# Designing a minibinder for an ArnR1-like winged helix-turn-helix domain

The target is an ArnR1-like winged helix-turn-helix domain-containing protein from Methanocella.

Target sequence: MTSMSHGHDEPQEQLEHIFKCYCETGLTLATLAVVRRGASTISEARDNIASYTAEMMIVDEKKLARELEDLVRQGCVELKEGRYYITPKGKNLMFIMLKQWNKYVDAMNNLWGCYYGA

Starting binder sequence: MSKEERRKKAEEEAKEIKEYAKKNGVEVSVKMGNESILSSKLPFKKKLLKMQVFLRILHIALNLLLSDD

All structures and binding effects described here are computed predictions rather than measurements.

## 1. Candidate S29Q

Binder Ser29, in a loop just before the strand, only grazes target Glu55 and Met56. With glutamine here, predicted affinity rises. Gln29 hydrogen-bonds to the backbone of target Glu55 and lies against Ile58, so the longer side chain probably helps by reaching groups that serine cannot. S29Q enters the baseline, the best design so far.

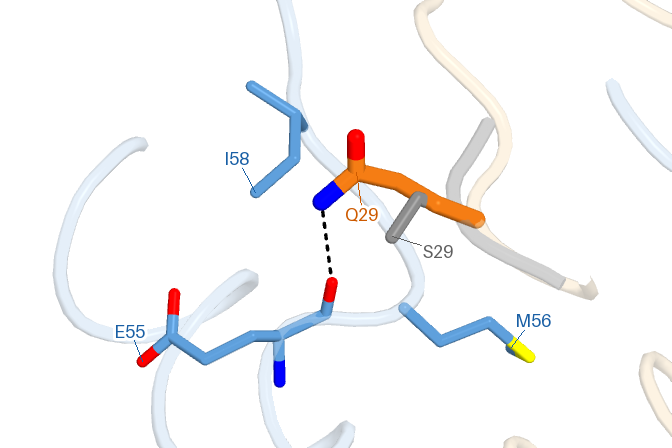
S29Q beside target Glu55, Met56 and Ile58, with the old side chain gray, the new one orange and target residues blue. Dashes in these pictures mark polar contacts in a single prediction; the text goes by what most predictions agree on, which may be fewer bonds.

## 2. Candidate Y20R

Tyr20, in the binder's first helix, rests against target Tyr116. Replacing it with arginine is predicted to be neutral, and the baseline stays. Arg20 merely brushes target Tyr116 and Gly117, which suggests that the aromatic contact contributes little.

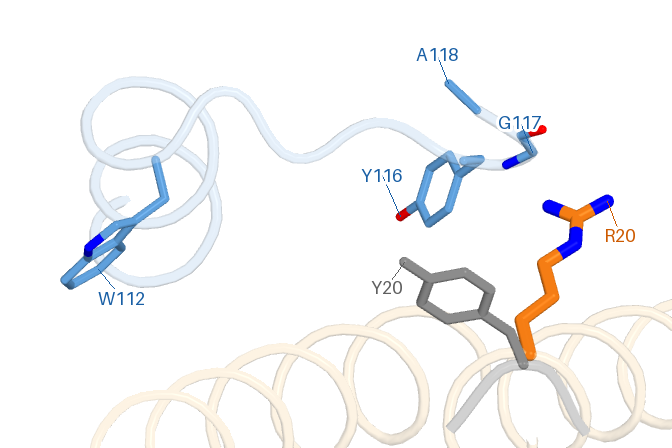
Y20R with target Trp112, Tyr116, Gly117 and Ala118.

## 3. Candidate H59R

His59, in the binder's second helix, contacts target Val105 in the current baseline. Arginine sends computed binding up. It keeps that contact and adds a salt bridge to target Asp106, while binder Gln52 gains a hydrogen bond to target Asn109 and binder Leu55 meets target Trp101 and Tyr104. The charge pair and a better-seated helix may both contribute. H59R is carried forward.

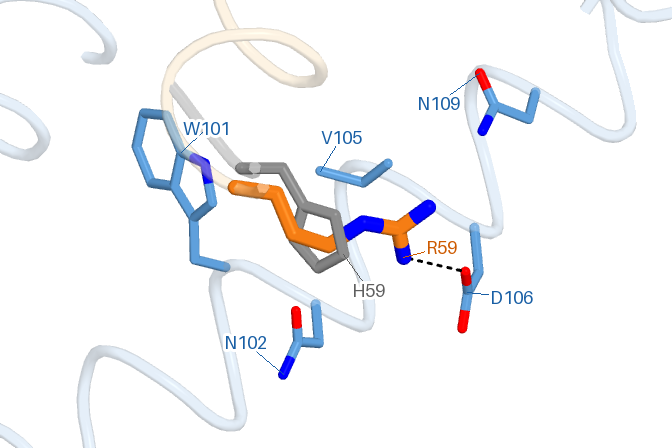
H59R with target Trp101, Asn102, Val105, Asp106 and Asn109.

## 4. Candidate S36D

Binder Ser36 sits in a loop with no lasting target contact. Aspartate leaves predicted affinity essentially unchanged and is not kept. It finds no partner either, so the added charge probably faces solvent.

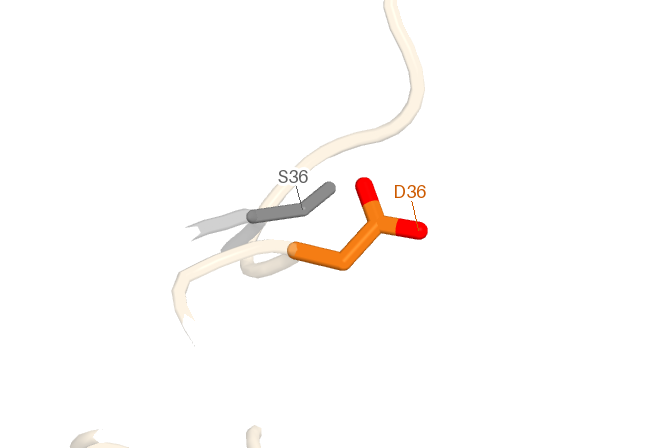
S36D, with no target residue near enough to draw.

## 5. Candidate L38F

Leu38, in the same binder loop, lies against target Glu16 and Phe19. The phenylalanine candidate scores about level with the baseline, which stands. The ring touches the same residues, so its extra bulk apparently adds nothing useful.

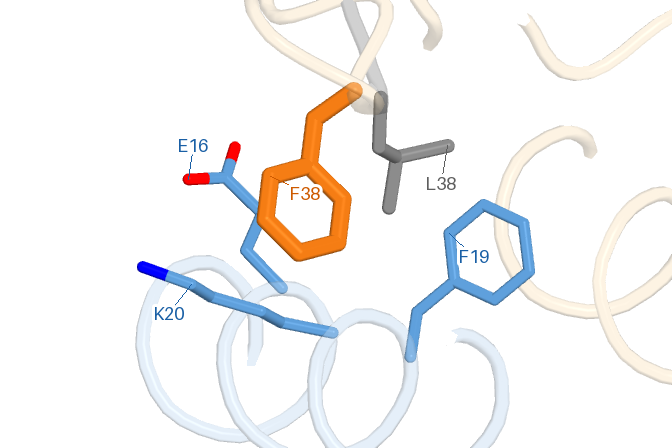
L38F with target Glu16, Phe19 and Lys20.

## 6. Candidate L49F

Binder Leu49, in the second helix, packs against target Tyr116. Phenylalanine is predicted to be deleterious and is discarded. The ring loses that contact and only skims target Trp112. Although hydrophobic, it may be the wrong shape to replace a branched leucine among these aromatic residues.

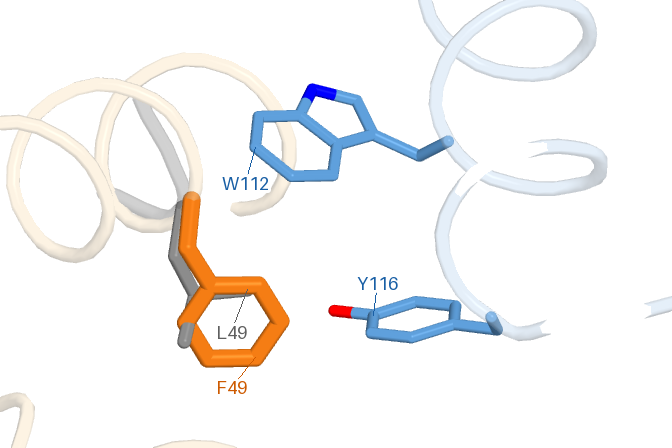
L49F with target Trp112 and Tyr116.

## 7. Candidate R59F

Binder Arg59 touches target Val105 and pairs with Asp106. With phenylalanine, computed binding holds about steady, so arginine stays. The salt bridge is gone, the ring lies against target Trp101 and Val105, and the binder shifts its pose. Nonpolar packing may make up for the lost charge pair, which is evidently not indispensable in the model.

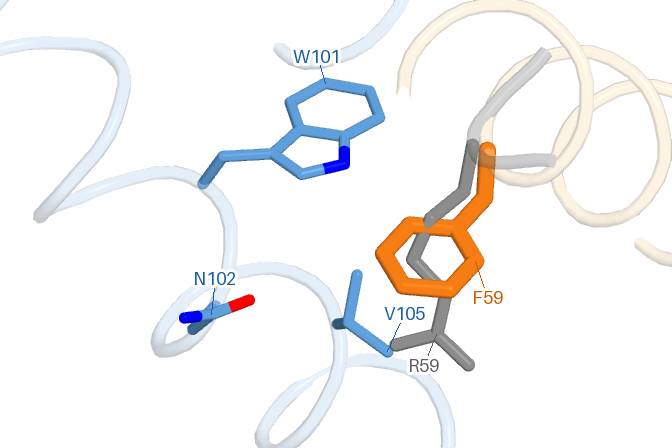
R59F with target Trp101, Asn102 and Val105, the old binder overlaid on the new pose.

## 8. Candidate L49K

This mutation puts lysine in place of binder Leu49, the partner of target Tyr116. Predicted affinity falls sharply, and leucine is retained. Lys49 makes no stable target contact, and binder Arg7 loses its hold on target Ser51 and Tyr52. Together with L49F, this suggests that the site needs both nonpolar character and a suitable shape.

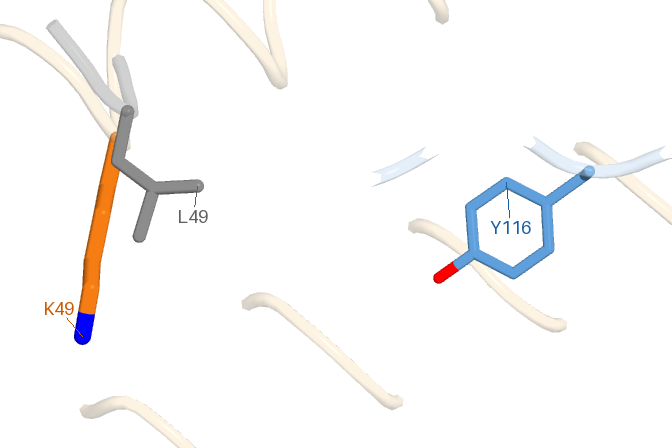
L49K with target Tyr116.

## 9. Candidate K18Y

Lys18, in the binder's first helix, hydrogen-bonds to the backbone of target Ala54. The tyrosine candidate is superior by the score. Tyr18 bonds to the backbone of both Ala54 and Met56 in the target, although binder Arg7 loses a bond to target Ser51. A rigid ring bearing a hydroxyl, which can donate and accept hydrogen bonds, plausibly suits this loop better than flexible lysine. K18Y joins the baseline.

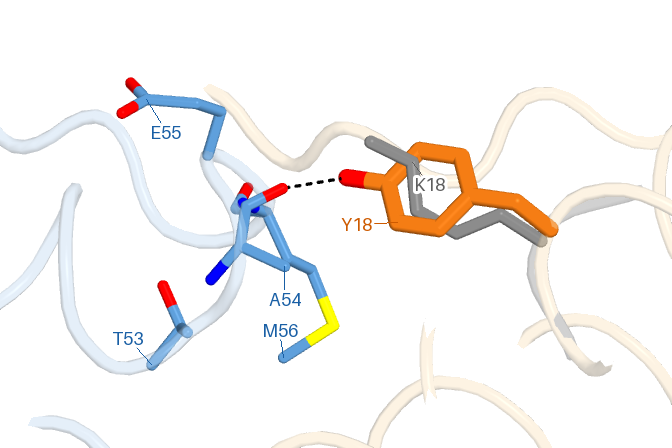
K18Y with target Thr53, Ala54, Glu55 and Met56.

## 10. Candidate L38F

In the updated baseline, binder Leu38 has no persistent target contact. Phenylalanine is predicted to be neutral here too and is not adopted. It reaches target Glu16 and Phe19, but contact from this loop seems to count for little.

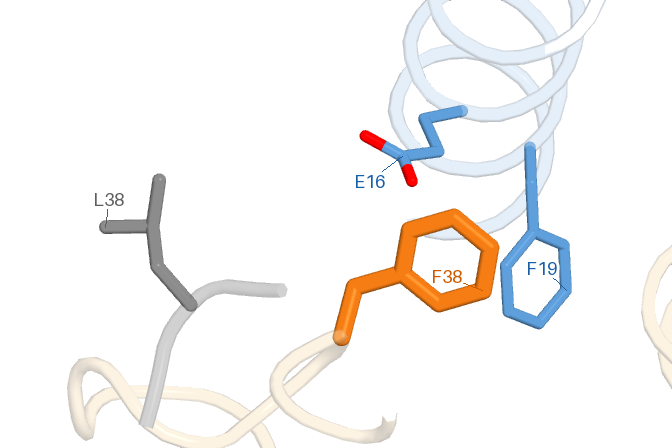
L38F with target Glu16 and Phe19, the old binder overlaid on the new pose.

## 11. Candidate F54E

Binder Phe54, in the second helix, nestles among target Phe19, Cys23, Met56, Met57 and Trp101. Glutamate drives computed binding far down and is rejected. Of those partners only Phe19 remains, the pose shifts, and binder Tyr18 loses its hydrogen bonds to the target. The likely cost is twofold: a hydrophobic pocket loses its ring and receives a charge that prefers water.

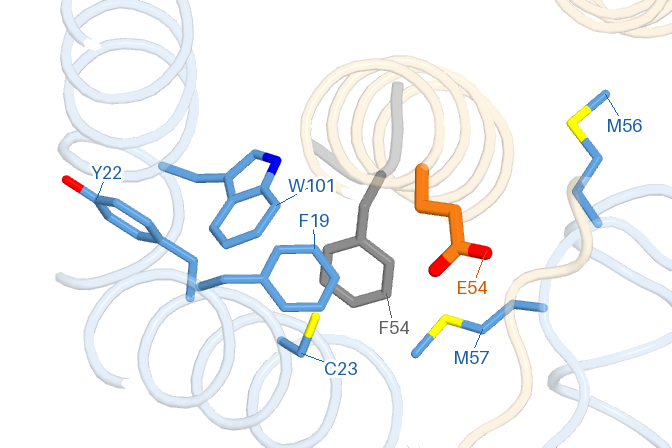
F54E with target Phe19, Tyr22, Cys23, Met56, Met57 and Trp101.

## 12. Candidate M32I

Met32, on the binder's strand, forms backbone hydrogen bonds with target Ile58 and Asp60, while its side chain touches target Cys23, Met57, Val59 and Lys63. Isoleucine makes no clear difference to predicted affinity, so methionine stays. Ile32 preserves the backbone pairing and the packing against target Met57 and Val59, which appear to be enough.

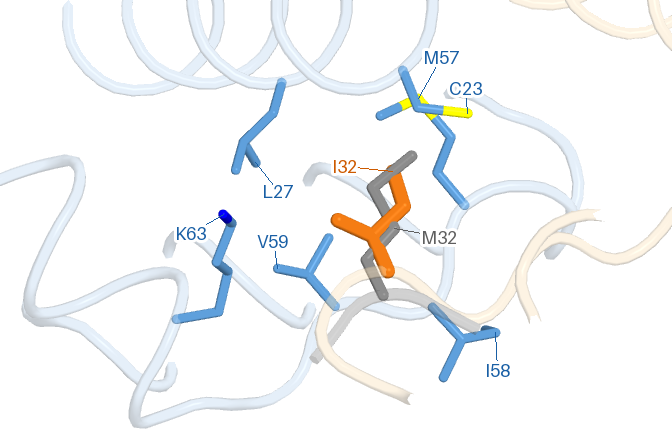
M32I with target Cys23, Leu27, Met57, Ile58, Val59 and Lys63.

## 13. Candidate V53A

Binder Val53, in the second helix, has only a glancing contact with target Met56. Trimming it to alanine is predicted to be neutral, and the baseline is unchanged. Ala53 is similarly marginal, so this side chain probably bears little of the interface.

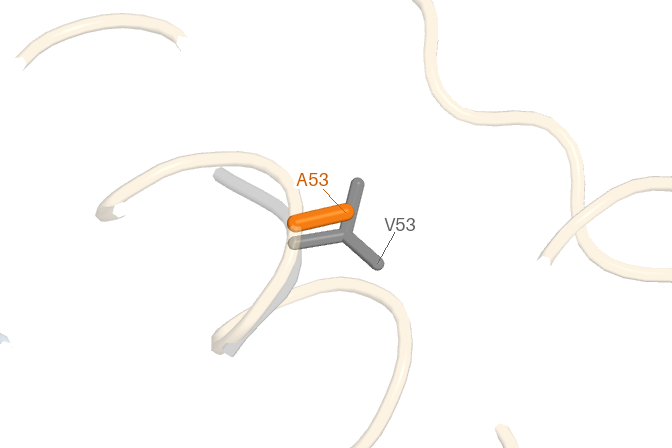
V53A, with no target residue close enough to show.

## 14. Candidate G33V

Binder Gly33 follows the strand and lightly touches target Asp60 and Lys63. The valine candidate is far inferior by the score and is dropped. Val33 has no steady partner, and binder Tyr18 and Gln29 lose their hydrogen bonds to the target backbone. Glycine may permit a turn that branched valine resists, so that the mutation disturbs the neighbouring strand.

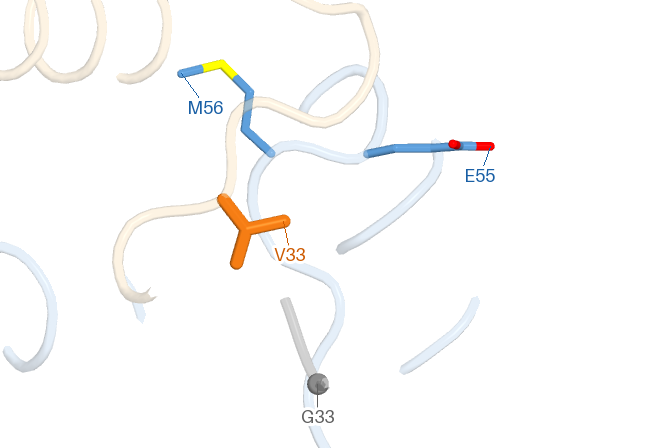
G33V with target Glu55 and Met56, the old binder overlaid on the new pose.

## 15. Candidate S36D

Binder Ser36 still lacks a stable target contact in the present baseline. Computed binding is again about the same with aspartate, and serine remains. Asp36 also stays unpaired, consistent with an exposed loop position.

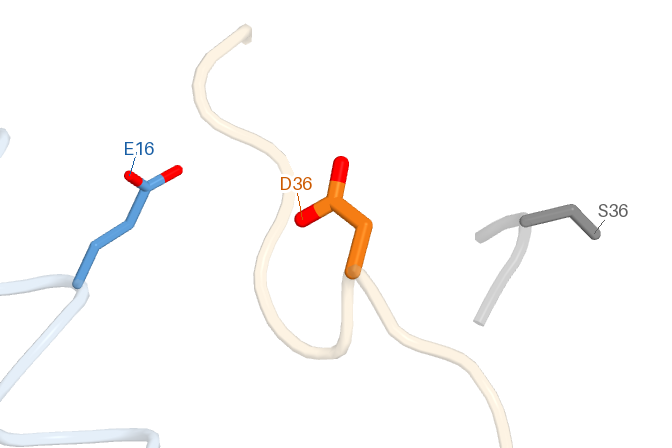
S36D with target Glu16, the old binder overlaid on the new pose.

## 16. Candidate F44T

Phe44, near the start of the binder's second helix, covers target Pro11, Gln12 and Leu15. Threonine leaves predicted affinity about where it was and is not carried forward. Thr44 still touches target Leu15 and hydrogen-bonds to Gln12. At this edge of the interface, a polar contact may compensate for lost packing.

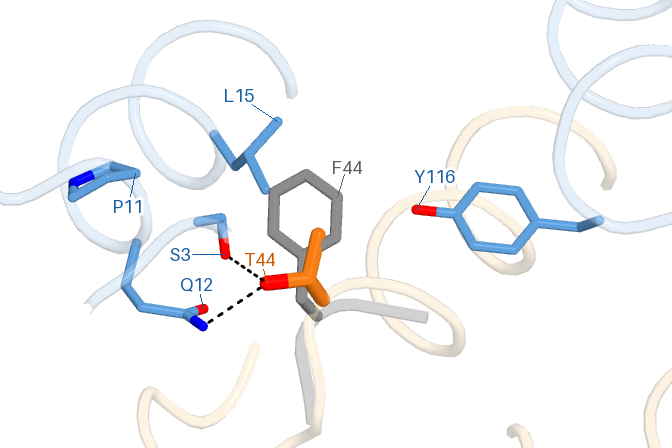
F44T with target Pro11, Gln12 and Leu15.

## 17. Candidate M32R

Arginine replaces binder Met32, which pairs with the target's strand and contacts target Cys23, Met57, Val59 and Lys63. The mutation is predicted to be strongly deleterious, and the baseline holds. Arg32 barely reaches target Ile58 and Asp60. The backbone pairing at this position disappears, as do the hydrogen bonds from binder Tyr18 and Gln29. Since isoleucine is tolerated, the site probably needs a nonpolar side chain rather than methionine specifically.

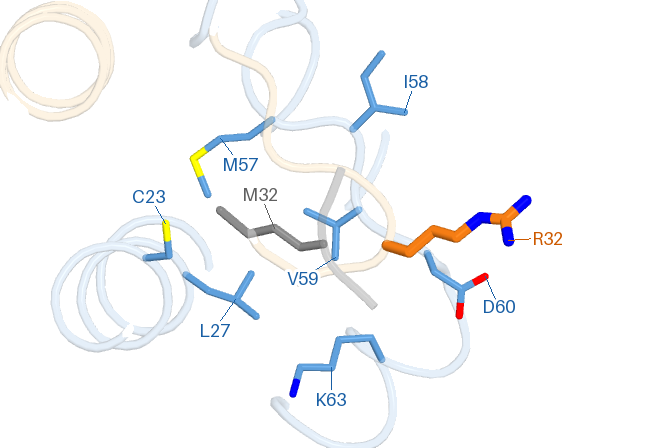
M32R with target Cys23, Met57, Ile58, Val59, Asp60 and Lys63.

## 18. Candidate A61M

Binder Ala61, in the second helix, sits against target Tyr52 and Thr53. With methionine, predicted affinity falls steeply, so alanine is kept. Met61 touches the same residues, while binder Leu65 loses target Val34 and binder Asp69 gains a salt bridge to target Arg37. Crowding is plausible, but these modest contact changes do not explain so large a drop.

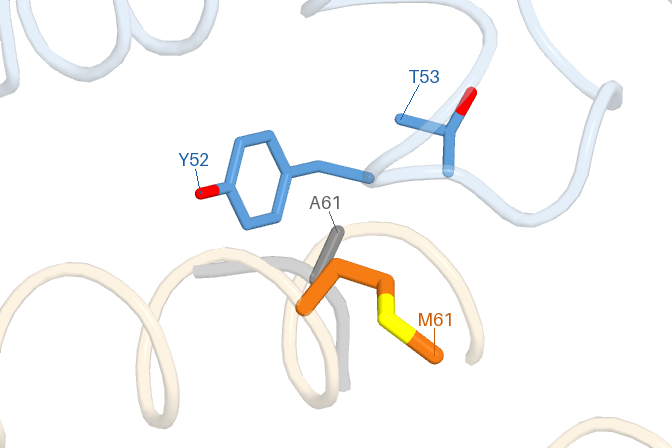
A61M with target Tyr52 and Thr53.

## 19. Candidate L66S

Leu66, at the end of the binder's second helix, lies against target Arg36, Met94 and Leu98. Serine is predicted to be neutral and is not adopted. Ser66 only brushes target Arg36, Phe95 and Leu98, while the backbone of binder Leu65 gains a hydrogen bond to Arg36. That bond may offset the lost packing, or this end may simply matter little.

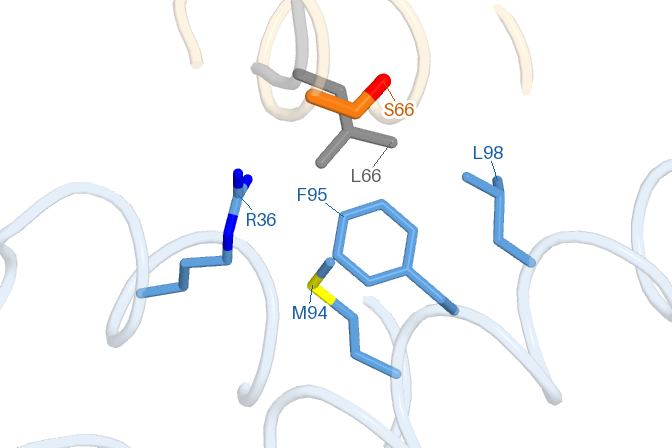
L66S with target Arg36, Met94, Phe95 and Leu98.

## The resulting design and what the target favors

The best design overall is K18Y/S29Q/H59R. It is far superior to the starting binder by the score, and its interface is predicted with confidence.

Final binder sequence: MSKEERRKKAEEEAKEIYEYAKKNGVEVQVKMGNESILSSKLPFKKKLLKMQVFLRILRIALNLLLSDD

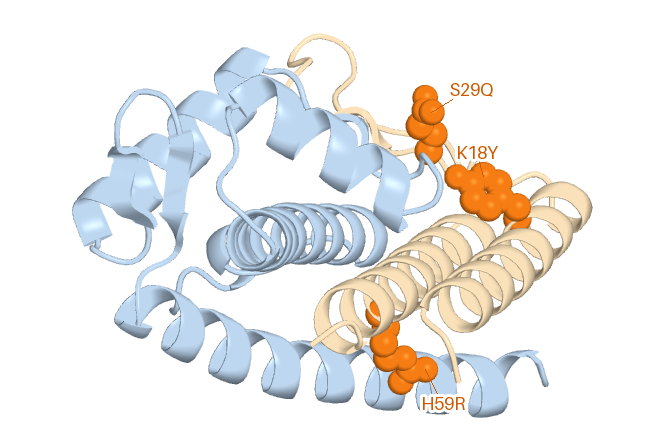
The final complex, with the target pale blue, the binder pale orange and the side chains that differ from the start as orange spheres.

The predictions favor a binder that lays a hydrophobic helix across the target's helices. Binder Phe54 fills the pocket formed by target Phe19, Cys23, Met56, Met57 and Trp101, where a large nonpolar side chain is favored over an acidic one. Binder Leu48, Met51, Leu55, Leu58, Leu62 and Leu65 extend this face, though none is tested by mutation. Leucine is preferred to phenylalanine or lysine at binder position 49, and small alanine to methionine at 61. At binder position 59, arginine reaching target Asp106 and phenylalanine packing on target Trp101 do about equally well.

The predictions also favor pairing a strand with target Met56 to Asp60, through the backbones of binder Val30 and Met32. Binder position 32 needs a nonpolar residue such as methionine or isoleucine, with glycine after it. Tyrosine at binder position 18 and glutamine at 29 add hydrogen bonds to the target backbone from Ala54 to Met56.

Binder positions 20, 36, 38, 44, 53 and 66 tolerate the mutations tried without a predicted gain. The changes to avoid, according to the predictions, are charge at binder positions 32, 49 and 54, added bulk at 49 and 61, and a branched residue in place of binder Gly33.